Fitting a nanobody to a DNA-binding protein

The chemical problem at this site is that oily and polar groups sit side by side, on a surface built from helices and loops. Covering the oily ones releases water, which is generally favourable. But any polar group buried along the way loses its water too, and needs a new partner. A binder has to manage both with a backbone that can comfortably take the required shape.

Our target is a DNA-binding protein with this sequence: MHSPCRSRAMVAVLNPLALTERLRVPDRTILSPSAMAGLLDLSQQELAELAGVHRNSLRVHPESPRVQDLLRNLSRLLVAMAQIQPDERQLVFHLKNTPIPAFEFATLLEVVKQGRTDDALTYLRTVAAGAAG

We begin with this 119-residue nanobody: QVQLQESGGGLVQAGGSLRLSCAASGITDGKYFMAWYRQTPGKQRERIAIIYDPDKKKYVDSVKGRFTISRDDAKNTMYLQMNSLIPEDTAVYYCNLNNDESIFGDSFWGRGTQVTVSS

Modelled complex:
Amino acid sequence: MHSPCRSRAMVAVLNPLALTERLRVPDRTILSPSAMAGLLDLSQQELAELAGVHRNSLRVHPESPRVQDLLRNLSRLLVAMAQIQPDERQLVFHLKNTPIPAFEFATLLEVVKQGRTDDALTYLRTVAAGAAG
Amino acid sequence: QVQLQESGGGLVQAGGSLRLSCAASGITDGKYFMAWYRQTPGKQRERIAIIYDPDKKKYVDSVKGRFTISRDDAKNTMYLQMNSLIPEDTAVYYCNLNNDESIFGDSFWGRGTQVTVSS
């Protein structure tokens, strides 16, 4: 039982259960590329480039391992970032735009594209603990 | 409080040049890096050049060889020299300053300056 009409509602809330349902394809157990693109304010072309597939593959084969692996990695990253910055709009902005010196000025999104999601998660864990990197 | 103010934007013919400036105030002690971003109509904001120190500069491929980022620490001012401009360079250009100590909450932005390249 949840209380979605709560008087203490945050402007943007990111938690694992709510995020999974926001991203799931109705009546299936896979994540939706369109829902993720909408959340991150990315074009279908930009999301396809992140996954390393042609943009039509997002529509025709959303269930492919390459697409689903990307969507799961992005979901893990979003959950970890929310522990530091719960405001969804600011979180998405930093994911896409903030260069990180420890990653040769790559953004976290670029680090995911490089297949280094675990490195990004470790970095975020370090930032959340308050240790300088 | 860090504040950034861009200047030098305007209308220019293709093949022309512009020099953008970003004056920074309120900078405290510590390391920081600065960058130029641009946002074209209907597209996401894009980092096009970054300067960490005088010997560490990076550019996106689309501007490499045409744009030069530089910084005058005595004036706390960053520059972007833009040569051989093409219509695709039309955008709002934003100055950005980041503190190395934090990815969140320590990023500062200017209000932007419009650059329009006519053919």

Residues are numbered sequentially along each chain, without an antibody numbering scheme. Nothing here has been tested at the bench: the structures and every change in binding are a model's predictions. Each candidate is built on the best design so far, the working design, and compared with it. At the outset, the model cannot place the nanobody on the target with confidence.

1. We start in CDR3, the nanobody's third binding loop, with F104L, and computed binding stays about level. Leucine trades the aromatic ring for a smaller, branched side chain that is still hydrophobic. Neither version docks convincingly, so there are no contacts to compare, and we keep the starting sequence.

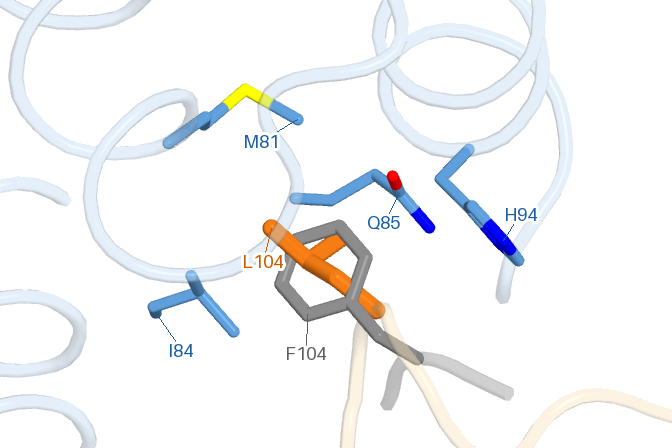
F104L near target Met81, Ile84, Gln85 and His94, with the old side chain in gray, the new one in orange and target residues in blue. The close-ups each come from a single predicted structure, whose polar contacts are dashed; the discussion ignores those that don't recur across predictions.

2. With I50L, in CDR2, the modelled interaction is essentially unchanged. Isoleucine and leucine are isomers that branch at different carbons. The nanobody's placement remains uncertain with either, and Ile50 stays.

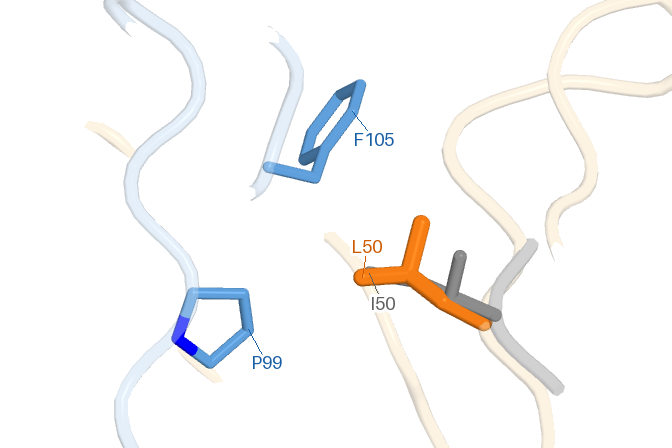
I50L beside target Pro99 and Phe105.

3. Moving to CDR1, we try F33H, and computed binding goes down. Histidine keeps a flat ring but makes it smaller and more polar. Lost hydrophobic surface could be the cause, although without a reliable complex we cannot point to a contact. Phe33 remains.

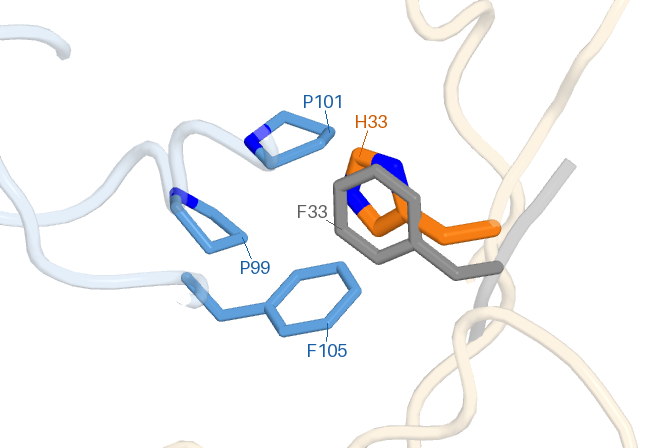
F33H with target Pro99, Pro101 and Phe105.

4. At the same position, F33S makes the modelled interaction weaker. Serine removes the ring altogether, and the docking is still unresolved. Taken with histidine, this suggests that the position favours a large nonpolar side chain, so we retain phenylalanine.

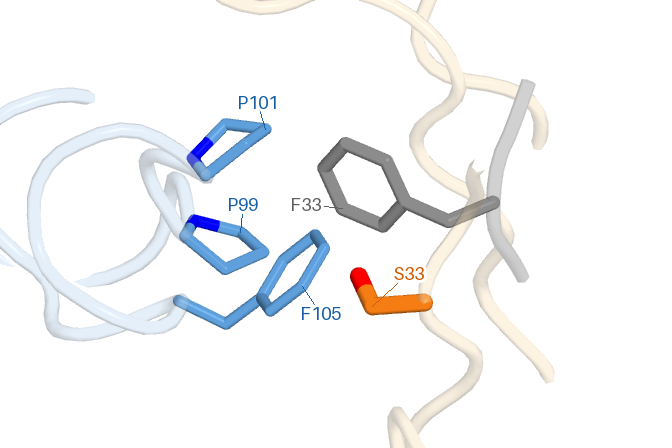
F33S shown against target Pro99, Pro101 and Phe105.

5. This candidate combines F104N and S107Y in CDR3, and the modelled interface improves. We now have a credible complex to read. The nanobody's Tyr107 lies against Gln90 and Phe93 on a target helix, while its Asn104 only grazes target Ile84 and Gln85. A tyrosine ring offers a broad face that serine lacks, which could suit the neighbouring phenylalanine. Since the mutations arrive together, this comparison cannot divide the credit. Both enter the working design.

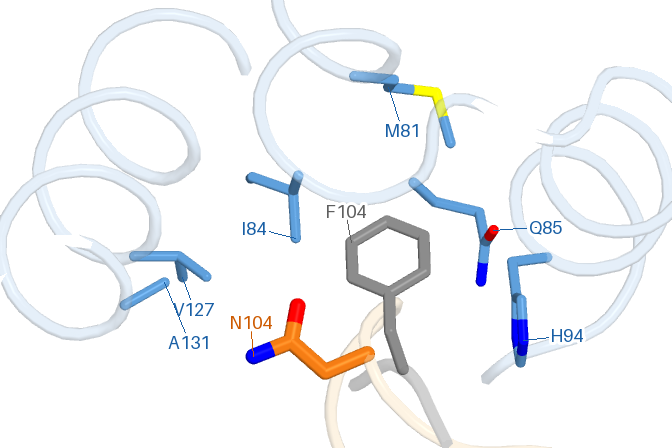
F104N among target Met81, Ile84, Gln85 and His94.

6. When we pair N96R with G105N, both in CDR3, computed binding goes down. In the working design, the nanobody's Asn96 rests against target Phe93, and the backbone of its Gly105 hydrogen-bonds to target His94. With the mutations, the model no longer settles on a placement. A long, charged arginine might crowd the interface, or replacing glycine might strain the loop. We cannot tell which, and neither is kept.

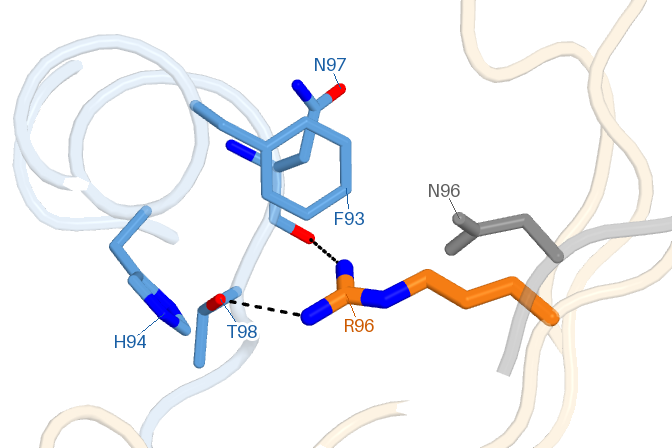
N96R near target Phe93, His94, Asn97 and Thr98.

7. F33N in CDR1 comes with Y52H in CDR2, and the modelled interface deteriorates. The nanobody's Phe33 and Tyr52 had both been lying against Pro99 and Phe105, in the target's loops, and now the docking becomes uncertain. Proline and phenylalanine are good partners for aromatic rings, so smaller, more polar replacements probably cover them poorly. That fits the earlier results at position 33, though it does not isolate Tyr52. We keep both original residues.

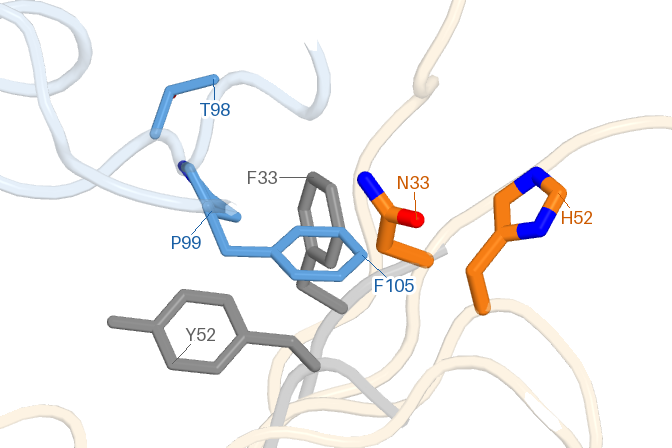
F33N and Y52H beside target Thr98, Pro99 and Phe105.

8. Back in CDR3, N98L makes the modelled interaction stronger. The nanobody's Asn98 had hydrogen-bonded to target His94 and Thr98. Leucine gives up those bonds and simply nestles against the threonine, while the nanobody's Asn96 loses touch with target Phe93. How can that be a gain? Plausibly, the hydrogen bonds did little more than repay the cost of taking an amide out of water, whereas leucine is readily buried. Leu98 joins the working design.

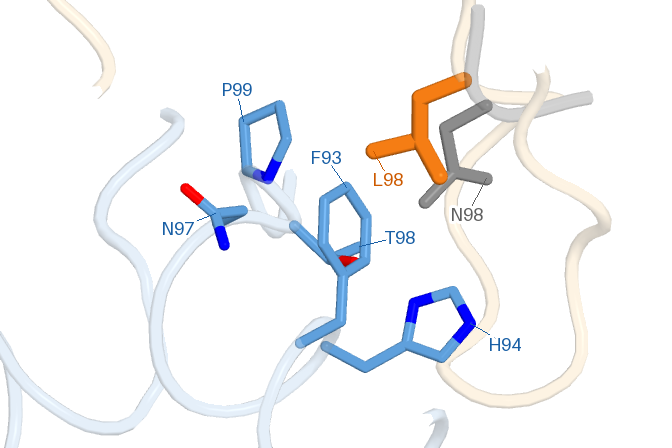
N98L with target Phe93, His94, Asn97, Thr98 and Pro99.

9. Next we make G105D in CDR3, and computed binding goes down. The backbone hydrogen bond to target His94 survives, so the contacts do not explain the decline. Aspartate brings both a charge and a side chain where there was neither, and either could be costly. Gly105 stays.

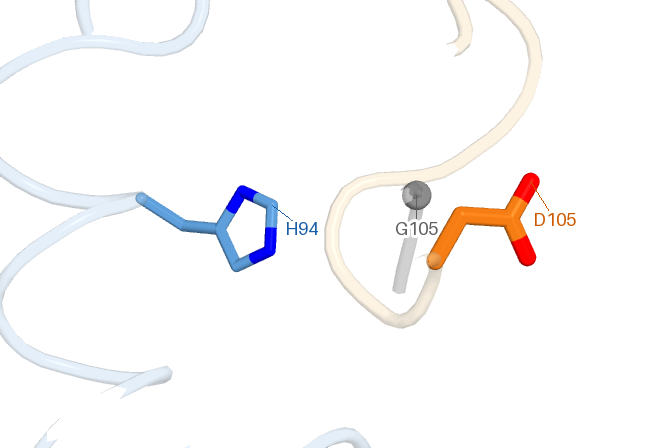
G105D next to target His94.

10. The neutral substitution G105Q gives a weaker modelled interaction. Here too the backbone still bonds to target His94. Charge alone therefore cannot account for both results. More likely, the loop has little room here or needs backbone angles that come most easily to glycine, which we retain.

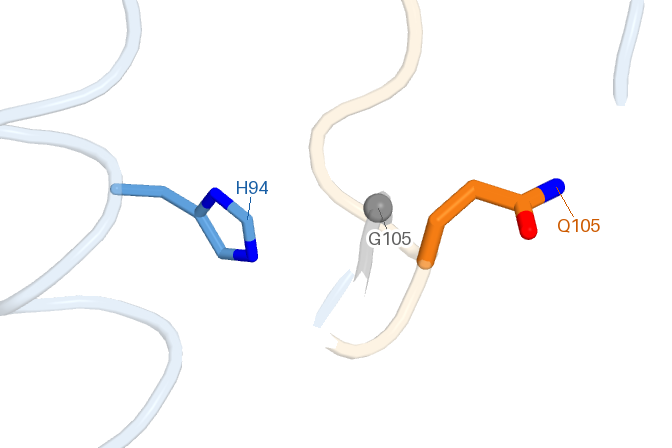
G105Q alongside target His94.

11. Now N104F restores the original CDR3 residue, with Tyr107 and Leu98 still present, and the modelled interface deteriorates sharply. In the working design, Asn104 sits against target Ile84; with phenylalanine, the model loses confidence in the whole arrangement. We might expect an oily ring to suit isoleucine, but it may be too bulky or may shift the loop. This isolates position 104 and shows that asparagine matters in this background, so it stays.

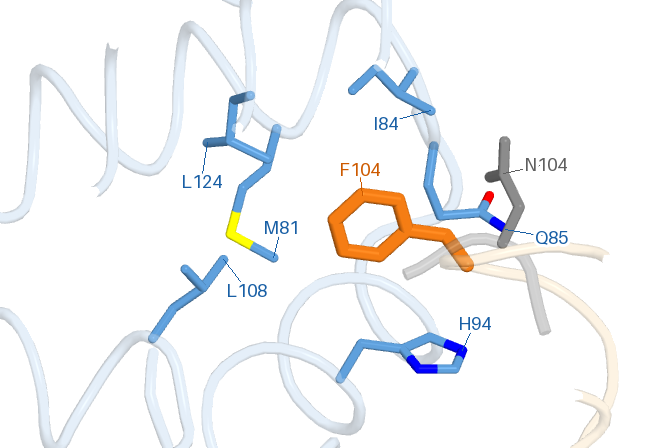
N104F amid target Met81, Ile84, Gln85, His94, Leu108 and Leu124.

12. With S102G, also in CDR3, computed binding goes up by a large margin. Serine and glycine alike merely brush target His94 and Thr98. Elsewhere, the nanobody's Tyr52 loses its contact with target Pro99 and its hydrogen bond to the backbone of target Phe105, and its Asn104 eases away from target Ile84. These contacts do not explain the gain. Perhaps glycine lets the loop turn with less strain. We carry Gly102 forward.

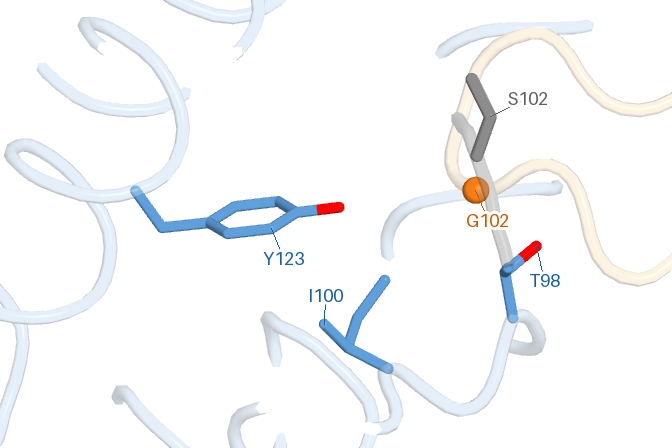
S102G near target Thr98, Ile100 and Tyr123.

13. G105A adds just a methyl group to CDR3, and the modelled interaction gets weaker. Alanine makes only glancing contact with target His94, and the backbone hydrogen bonds to that histidine from nanobody positions 103 and 105 both disappear. The nanobody's Tyr37 trades its hydrogen bond to target Asn97 for contact with Phe93. Its Leu98 slides from target Thr98 to Pro99, and its Ile103 picks up target Ile100. The new contacts apparently do not compensate. Small, neutral and charged replacements have all cost something here, which points to a need for glycine itself, and we keep it.

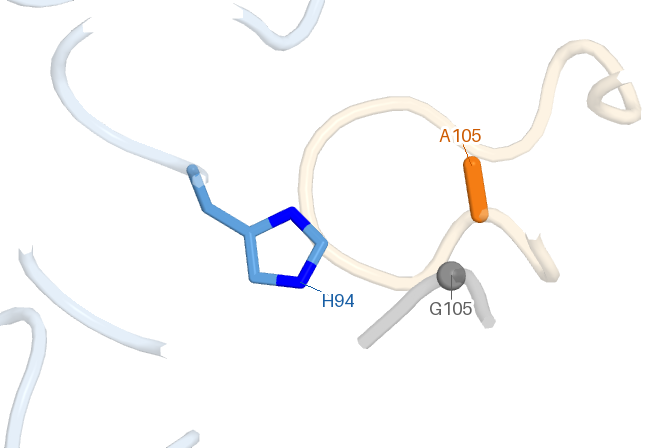
G105A beside target His94.

14. Shortening a CDR3 side chain with I103V leaves computed binding much as it was. Like isoleucine, valine fits against target Met81, Ile84 and His94, and it preserves the backbone hydrogen bond to His94. The extra carbon seems dispensable, but with no clear gain the working design keeps Ile103.

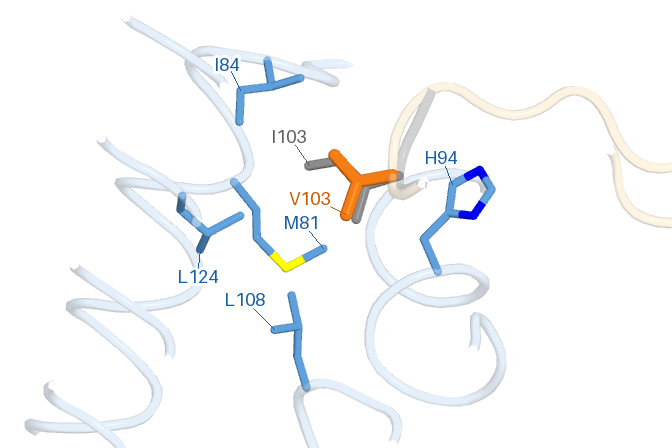
I103V against target Met81, Ile84, His94, Leu108 and Leu124.

15. For N104D, in the same loop, the modelled interface holds steady. Asn104 only skims target Ile84 and Gln85, while aspartate sits more closely against Ile84. The two are nearly the same shape, so compactness may matter more here than charge. Asparagine remains.

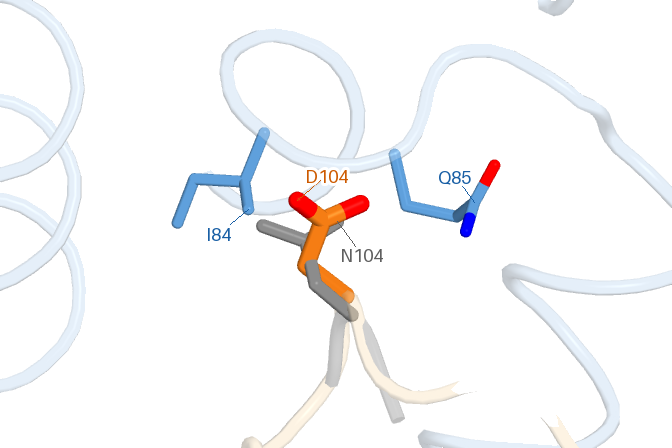
N104D with target Ile84 and Gln85.

The best design overall is candidate 12, carrying N98L, S102G, F104N and S107Y. Its computed binding is far above that of the starting nanobody, although the model is only moderately confident of the interface.

Its sequence is: QVQLQESGGGLVQAGGSLRLSCAASGITDGKYFMAWYRQTPGKQRERIAIIYDPDKKKYVDSVKGRFTISRDDAKNTMYLQMNSLIPEDTAVYYCNLLNDEGINGDYFWGRGTQVTVSS

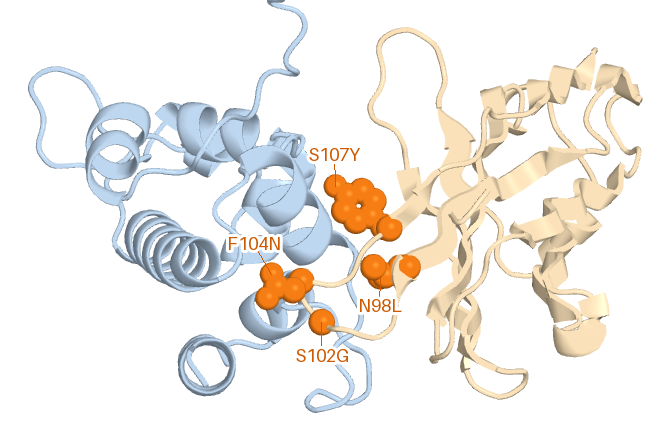
The whole final complex, with the target in pale blue, the nanobody in pale orange and the side chains that differ from the start as orange spheres.

So what does this target want? Along its helices, the predictions favour hydrophobic cover combined with backbone hydrogen bonds. The nanobody's Ile103 covers target Met81, Ile84 and His94, and valine serves about as well. The backbone at nanobody positions 103 and 105 bonds to His94. The nanobody's Tyr107 lies over target Gln90, Phe93 and His94, and its Trp109 also meets Phe93.

On the target's loops, the predictions favour nonpolar partners. The nanobody's Leu98 meets target Thr98, its Phe33 and Ile50 meet Pro99, and its Phe33, Tyr52 and Lys56 meet Phe105.

Polar contacts complete the modelled interface, though no mutation tests them directly. The nanobody's Tyr37 and Arg47 hydrogen-bond to target Asn97, and its Gln44 to target Asp41. Its Lys58 bonds to the backbone of target Phe105 and forms a salt bridge with Glu110.

Within CDR3, the predictions favour glycine at 102 and 105 and a compact asparagine or aspartate at 104. They argue against phenylalanine at 104, any of the tested side chains at 105, and smaller, polar replacements for the nanobody's Phe33.